# Minibinder design review: an outer membrane lipoprotein from Afifella

The target was an outer membrane lipoprotein from Afifella.

Target sequence: MHTRYITAAVLLSAAFLAGCQTGIGGREISSPVEGRWMSSDRVFVSTFSNGAMTTEDAKTGAQLATGSYNMAGPQTVEISWYSIATKQQRAATCTLAGSSSMTCRQPGASFTLHRV

Starting binder sequence: SESESESEEEMRRIIEEIRRNLREALRRRGLGNISEEEEEELLERELRAHFYFPDPDLKEMYKKYLEKLKKQ

Computed backbone of the complex, before any changes:
Amino acid sequence: MHTRYITAAVLLSAAFLAGCQTGIGGREISSPVEGRWMSSDRVFVSTFSNGAMTTEDAKTGAQLATGSYNMAGPQTVEISWYSIATKQQRAATCTLAGSSSMTCRQPGASFTLHRV
Amino acid sequence: SESESESEEEMRRIIEEIRRNLREALRRRGLGNISEEEEEELLERELRAHFYFPDPDLKEMYKKYLEKLKKQ
């Protein structure tokens, strides 16, 4: 029952990054939406990085949309995207709930994202 | 002109674009050898992904497309 060095190696990478953050100095995310976010129904993942947004199917990795985002307030994000399949431009406004959840609304629809 | 035929053709083109993107993603993940039945199940799921985020209007278009197919 000794997988101790495998466990230590895996925990080392996770624990060092999560616990200390000394190896990644001064990483104030330029926006509270930076990172990866999964829809609450686990269908898609959106990645927000440096003003750009991409969205892919959570299971297959197929690209669904590309776009951009900007903060409209301290907890309000406006996103816009181009659908790969329909070639339509669309937009939504998202409201953050804490650091790990946001609800996005557009005409006729809404969705919720959770940080992963 | 037949607007219903044009919307059916447009939906077919959208479905085929989604299918092409799905197949490419599957190949990149080493899953290009799945069965046709498995691919159709993933395509149905991929279409539903489009209903909520990138293309909320697509749900109604697809419903009408399926109704037209059943009449044929």

Every structure and outcome described here was computed, and none was measured.

## 1. Glu17 to Pro and Ala25 to Gly

Two mutations were made in the binder's first helix, where Glu17 grazed target Ile84 and Ala85, and Ala25 rested against target Ala62. Computed binding fell sharply relative to the starting design, which remained the running best. The variant could not be placed reliably on the target. Proline and glycine both tend to destabilize helices, so either could have been responsible.

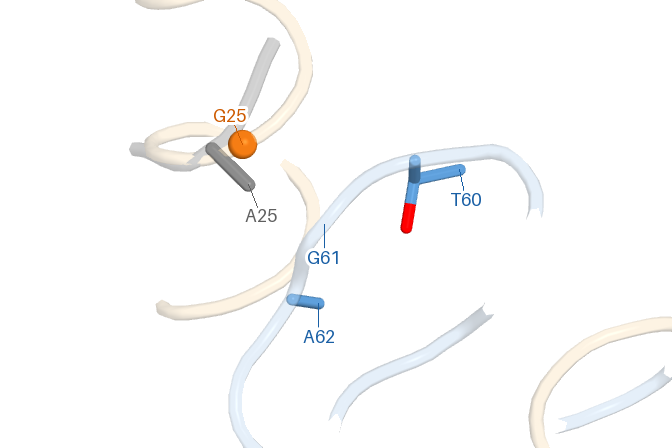
Ala25 to Gly, overlaid on the earlier pose, with the old side chain in gray, the new residue in orange and target Thr60, Gly61 and Ala62 in blue. Each close-up shows one of several predicted models, with close polar atoms joined by dashes; the description keeps to bonds found in a majority of the models.

## 2. Pro54 to Gly

In the binder's loop, Pro54 lay against target Leu64, Ala65 and Ser83, and its backbone hydrogen-bonded to target Trp81 and Arg90. Glycine was predicted to be neutral and was not kept. Only the Arg90 bond survived at this position, while binder His50 gained contact with target Ala85. The proline ring therefore appeared dispensable.

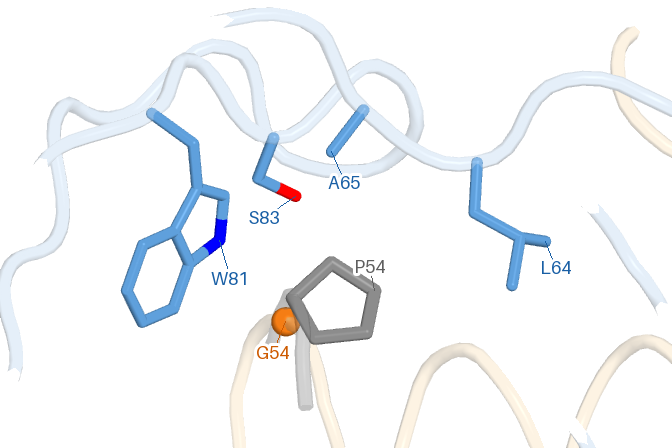
Pro54 to Gly beside target Leu64, Ala65, Trp81 and Ser83.

## 3. Tyr52 to Ala

Tyr52, at the end of the binder's second helix, only brushed target Asp41, Gln106, Ala109 and Phe111. With alanine the modelled interface improved, and this design became the running best. Ala52 lightly touched target Asp41 and Val43. Elsewhere, binder Glu17 settled against target Ala85 and binder Arg28 bonded to the backbone of target Gly61, although binder Asp55 lost its salt bridge to target Arg90. Removing a bulky, poorly engaged ring may have let the binder seat better.

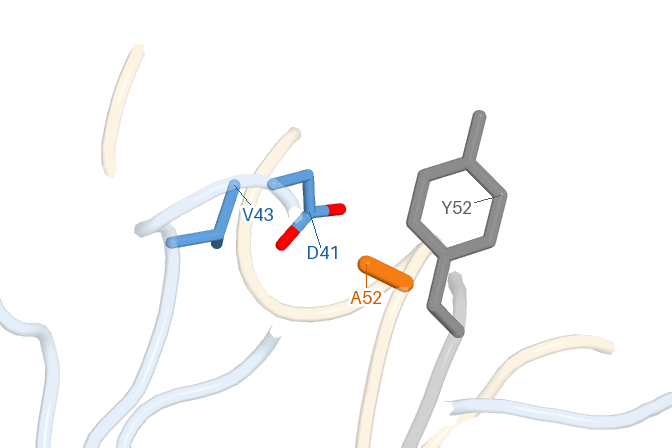
Tyr52 to Ala with target Asp41 and Val43.

## 4. Leu22 to Val

Leu22 in the binder's first helix leaned on target Thr60. Valine was expected to reduce affinity and was dropped. It made no consistent target contact, and the return of the salt bridge to target Arg90 did not compensate. The shorter side chain probably could not reach the threonine.

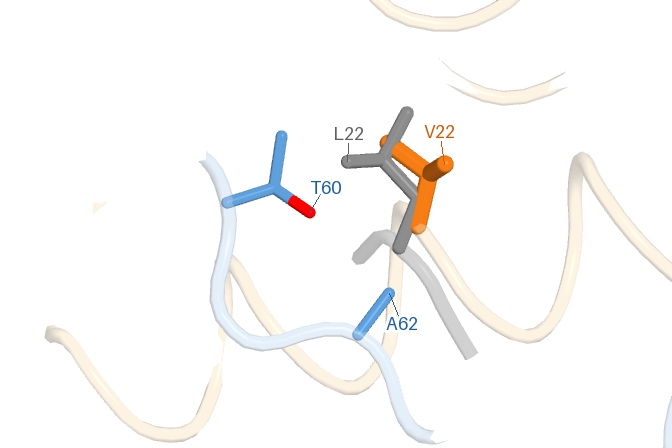
Leu22 to Val near target Thr60 and Ala62.

## 5. Glu17 to Asn and Pro54 to Gly

In the running best, binder Glu17 touched target Ala85, and binder Pro54 sat against target Leu64, Ala65, Trp81 and Ser83. The pair of mutations was predicted to be beneficial and was carried forward alongside Ala52.

Asn17 added a hydrogen bond to the backbone of target Ala85, and the Gly54 backbone bonded to target Arg90. Binder Asn21 also engaged target Gln63 and Ile84, and binder Arg45 reached target Asp57. A short amide suits an exposed backbone, which made Asn17 a plausible contributor. However, Gly54 had been tested alone only before Ala52 was introduced, so the credit could not be divided.

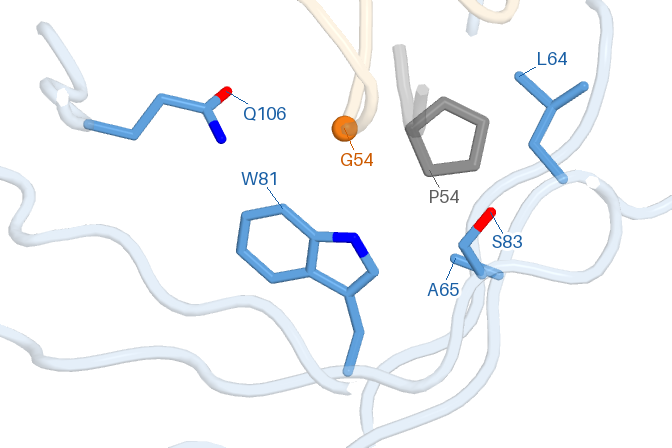
Pro54 to Gly among target Leu64, Ala65, Trp81, Ser83 and Gln106.

## 6. Asn17 to Arg and Ala52 to Phe

Binder Asn17 bonded to target Ala85, and binder Ala52 now touched target Phe44. Enlarging both was predicted to be strongly deleterious, and neither mutation was retained. Arg17 kept the backbone bond but lay against target Lys87, while Phe52 met target Val43. Repulsion between the positive side chains, renewed bulk at position 52, or both could explain the loss.

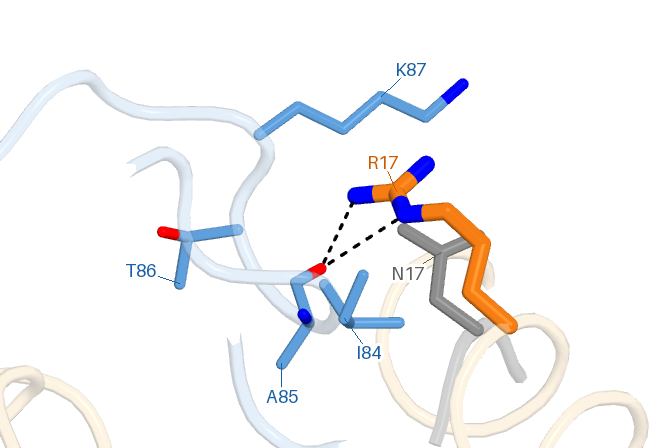
Asn17 to Arg alongside target Ile84, Ala85, Thr86 and Lys87.

## 7. Arg29 to Lys

Arg29 in the binder's first helix touched target Thr60 and hydrogen-bonded to the target backbone at Lys59 and Thr60. Computed binding was essentially unchanged with lysine, so arginine stayed. Lys29 kept the Thr60 packing without either bond, suggesting that these bonds added little.

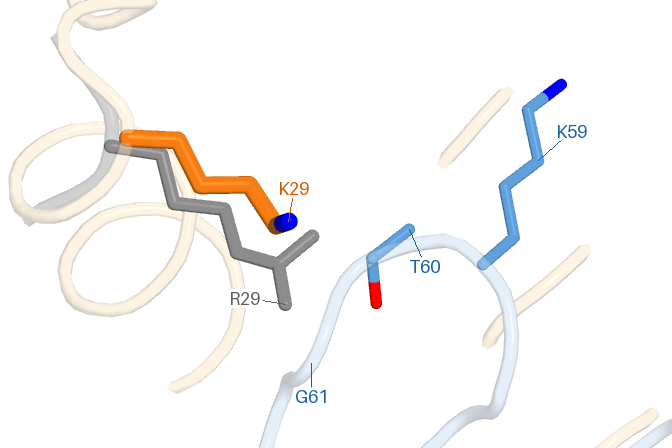
Arg29 to Lys next to target Lys59, Thr60 and Gly61.

## 8. Glu46 to Tyr

Glu46 in the binder's second helix hydrogen-bonded to target Thr60 but sat against the similarly charged target Asp57. Tyrosine was predicted to be neutral and was not adopted. It contacted target Asp57, Ala62, Gln63 and Leu64 and bonded to the Gln63 backbone. Meanwhile, binder Ile14 lost target Thr86, and binder Asn17 traded its contacts with target Ala85 for a bond to the neighbouring Ile84. These shifts may have offset the added packing and relief of repulsion.

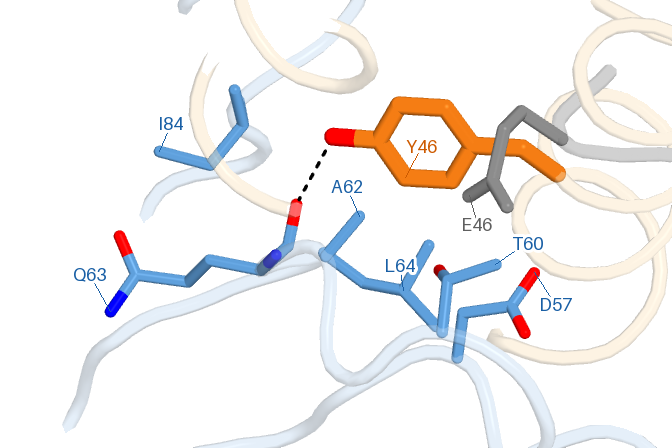
Glu46 to Tyr with target Asp57, Thr60, Ala62, Gln63, Leu64 and Ile84.

## 9. Ile14 to Gln

Ile14 in the binder's first helix covered target Ala85 and Thr86. The modelled interface deteriorated greatly with glutamine, and isoleucine was retained. Gln14 touched only Thr86, and binder Asn17 also stopped packing against Ala85. The methyl groups of these two target residues probably favored a nonpolar partner over an amide that is costly to remove from water.

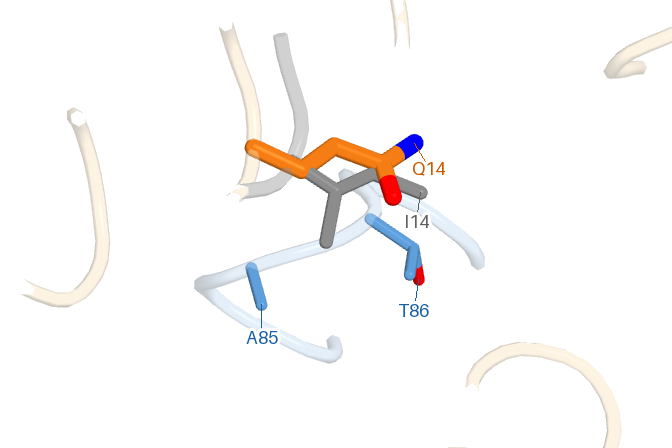
Ile14 to Gln facing target Ala85 and Thr86.

## 10. Ile18 to Val and Arg28 to Met

On the same binder helix, Ile18 contacted target Ala85, while Arg28 scarcely reached target Gly61. Computed binding held about level, and the running best stood. Val18 still touched Ala85, and Met28 had no lasting target contact. A smaller hydrophobic residue seemed sufficient at 18, and position 28 looked peripheral, though neither mutation was tested alone.

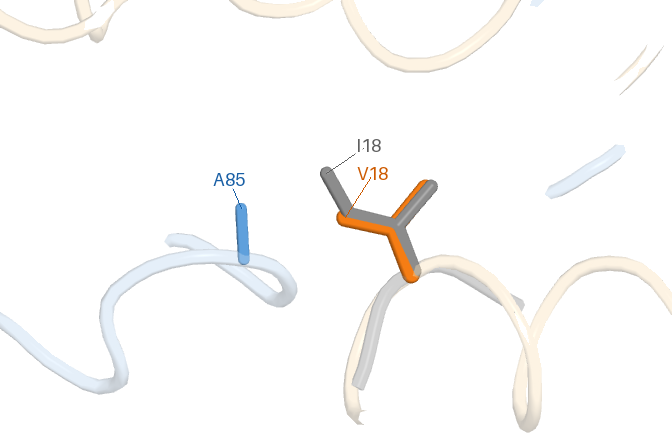
Ile18 to Val beside target Ala85.

## 11. Arg29 to Gln and Asp55 to Tyr

Binder Arg29 bonded to the backbone of target Lys59 and Thr60. In the binder's loop, Asp55 hydrogen-bonded to target Ser83 and Thr86 and, in this running best, formed a salt bridge with target Arg90. The mutations were predicted to diminish binding severely and were discarded.

The binder adopted a different pose, with Gln29 at target Gln63 and Tyr55 lacking a stable partner. Loss of the aspartate's polar network seemed the likelier cause, since design 7 had tolerated losing the Arg29 bonds, but the two effects were not separated.

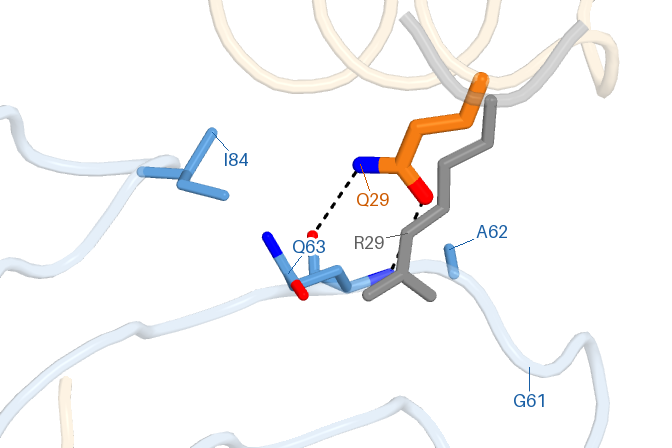
Arg29 to Gln near target Gly61, Ala62, Gln63 and Ile84, with the earlier binder overlaid on the variant's pose.

## 12. Gly54 to Tyr

Binder Gly54 contributed just a backbone hydrogen bond to target Arg90. With tyrosine, computed binding went down steeply, so glycine remained. Tyr54 lay against target Leu64, Ala65 and Trp81, kept the Arg90 bond and added bonds to target Ala65 and Gln106. These local gains did not explain the result. The ring may have displaced other binder residues, as Asp55 lost its bond to target Ser83 and the first helix lost packing at target Ile84 and Ala85.

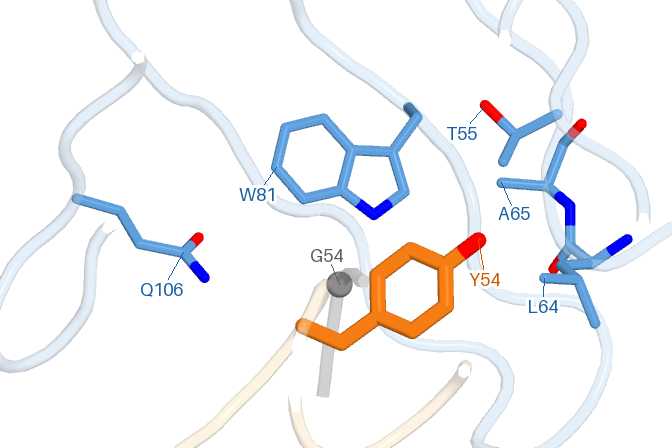
Gly54 to Tyr among target Thr55, Leu64, Ala65, Trp81 and Gln106.

## 13. Asn17 to Gln and Gly54 to Lys

Binder Asn17 and Gly54 hydrogen-bonded to target Ala85 and Arg90, respectively. The longer replacements were expected to reduce affinity greatly and were not kept. Gln17 touched target Ile84 and Ala85, and Lys54 touched target Ala65 and Ser83, but both hydrogen bonds were gone. That loss may have mattered, as may lysine's bulk and positive charge near Arg90, but neither mutation was isolated.

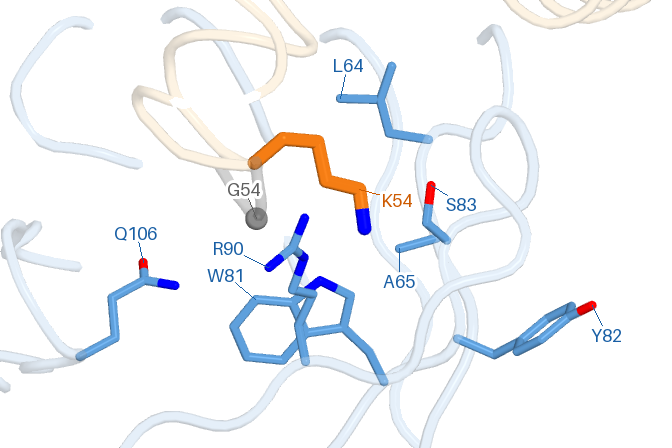
Gly54 to Lys with target Leu64, Ala65, Trp81, Tyr82, Ser83, Arg90 and Gln106.

## 14. Asp55 to Glu

Binder Asp55 linked the loop to the hydroxyls of target Ser83 and Thr86 and the charge of target Arg90. Glutamate was predicted to boost binding, giving a new running best. Glu55 made the same hydrogen bonds and salt bridge, so the contacts alone did not explain the gain. Its extra methylene may have allowed a more relaxed geometry.

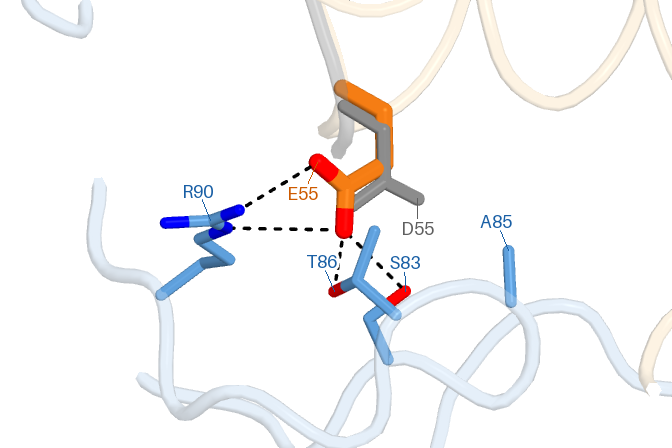
Asp55 to Glu beside target Ser83, Ala85, Thr86 and Arg90.

## 15. Leu22 to Tyr and Glu46 to Met

Binder Leu22 and Glu46 both engaged target Thr60, through packing and a hydrogen bond respectively, and Glu46 also abutted target Asp57. The combination was predicted to be deleterious and was set aside. Tyr22 only skimmed target Ala62, while Met46 contacted target Asp57 and Ala62. Losing both Thr60 contacts may have outweighed removing the charge repulsion.

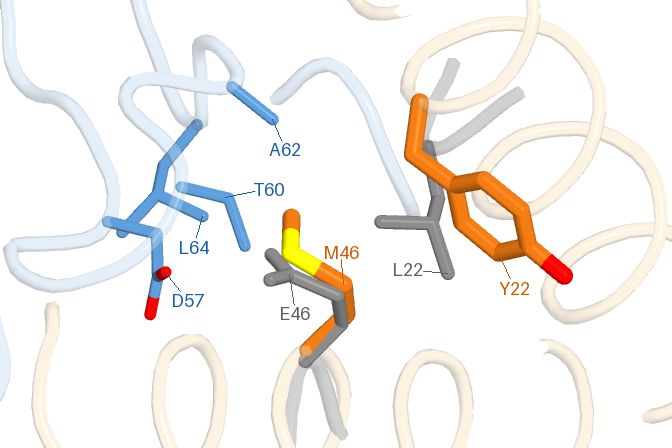
Glu46 to Met and Leu22 to Tyr around target Asp57, Thr60, Ala62 and Leu64.

## 16. Phe53 to Glu

Phe53 in the binder's loop nestled among target Phe44, Thr55, Leu64, Ala65, Trp81 and Phe111. Computed binding dropped drastically with glutamate, and phenylalanine was kept. No reliable pose emerged, probably because a carboxylate could not replace an aromatic ring in this largely hydrophobic pocket.

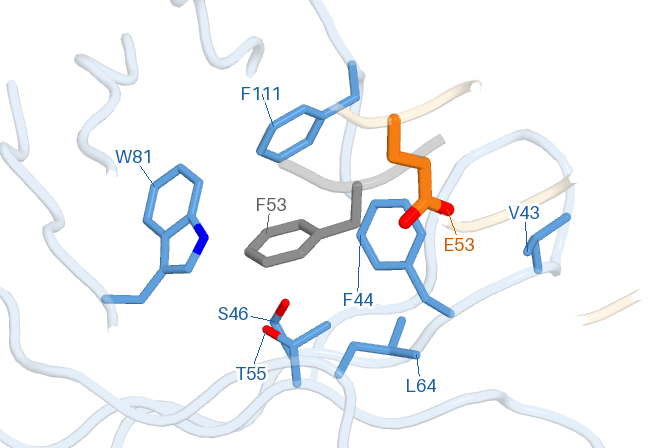
Phe53 to Glu, overlaid on the earlier pose, with target Val43, Phe44, Ser46, Thr55, Leu64, Trp81 and Phe111.

## The resulting binder

Design 14 was the best overall, carrying Glu17 to Asn, Tyr52 to Ala, Pro54 to Gly and Asp55 to Glu. Its predicted binding was far better than that of the starting design, and its interface was modelled with confidence.

Final binder sequence: SESESESEEEMRRIIENIRRNLREALRRRGLGNISEEEEEELLERELRAHFAFGEPDLKEMYKKYLEKLKKQ

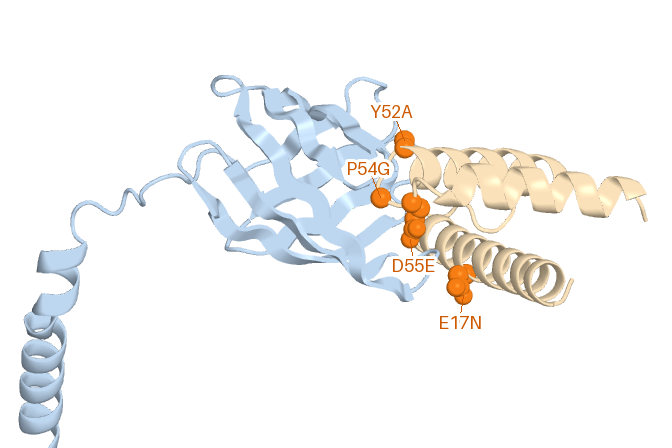
The whole final complex, with the target in pale blue, the binder in pale orange and side chains that differ from the start as orange spheres.

## What the predictions favored

In the binder's loop, the predictions favored an aromatic Phe53 in the pocket around target Phe44, Trp81 and Phe111, and an acid at 55, preferably glutamate, facing target Ser83, Thr86 and Arg90. Compact residues suited the binder positions flanking Phe53: alanine at 52, and glycine or proline at 54.

Along the binder's first helix, they favored hydrophobic Ile14 over target Ala85 and Thr86, and leucine's reach at 22 toward target Thr60. Binder Asn17, gained together with Gly54, offered a short amide to the backbone of target Ala85. Binder positions 18, 28, 29 and 46 tolerated some substitutions without a predicted gain.

The single mutations argued against a negative charge at binder position 53, a polar residue at 14, a shorter one at 22 and large rings at 52 or 54, even when a ring added contacts. Less certainly, the paired mutations argued against helix breakers in the first helix and positive charges near target Lys87 or Arg90.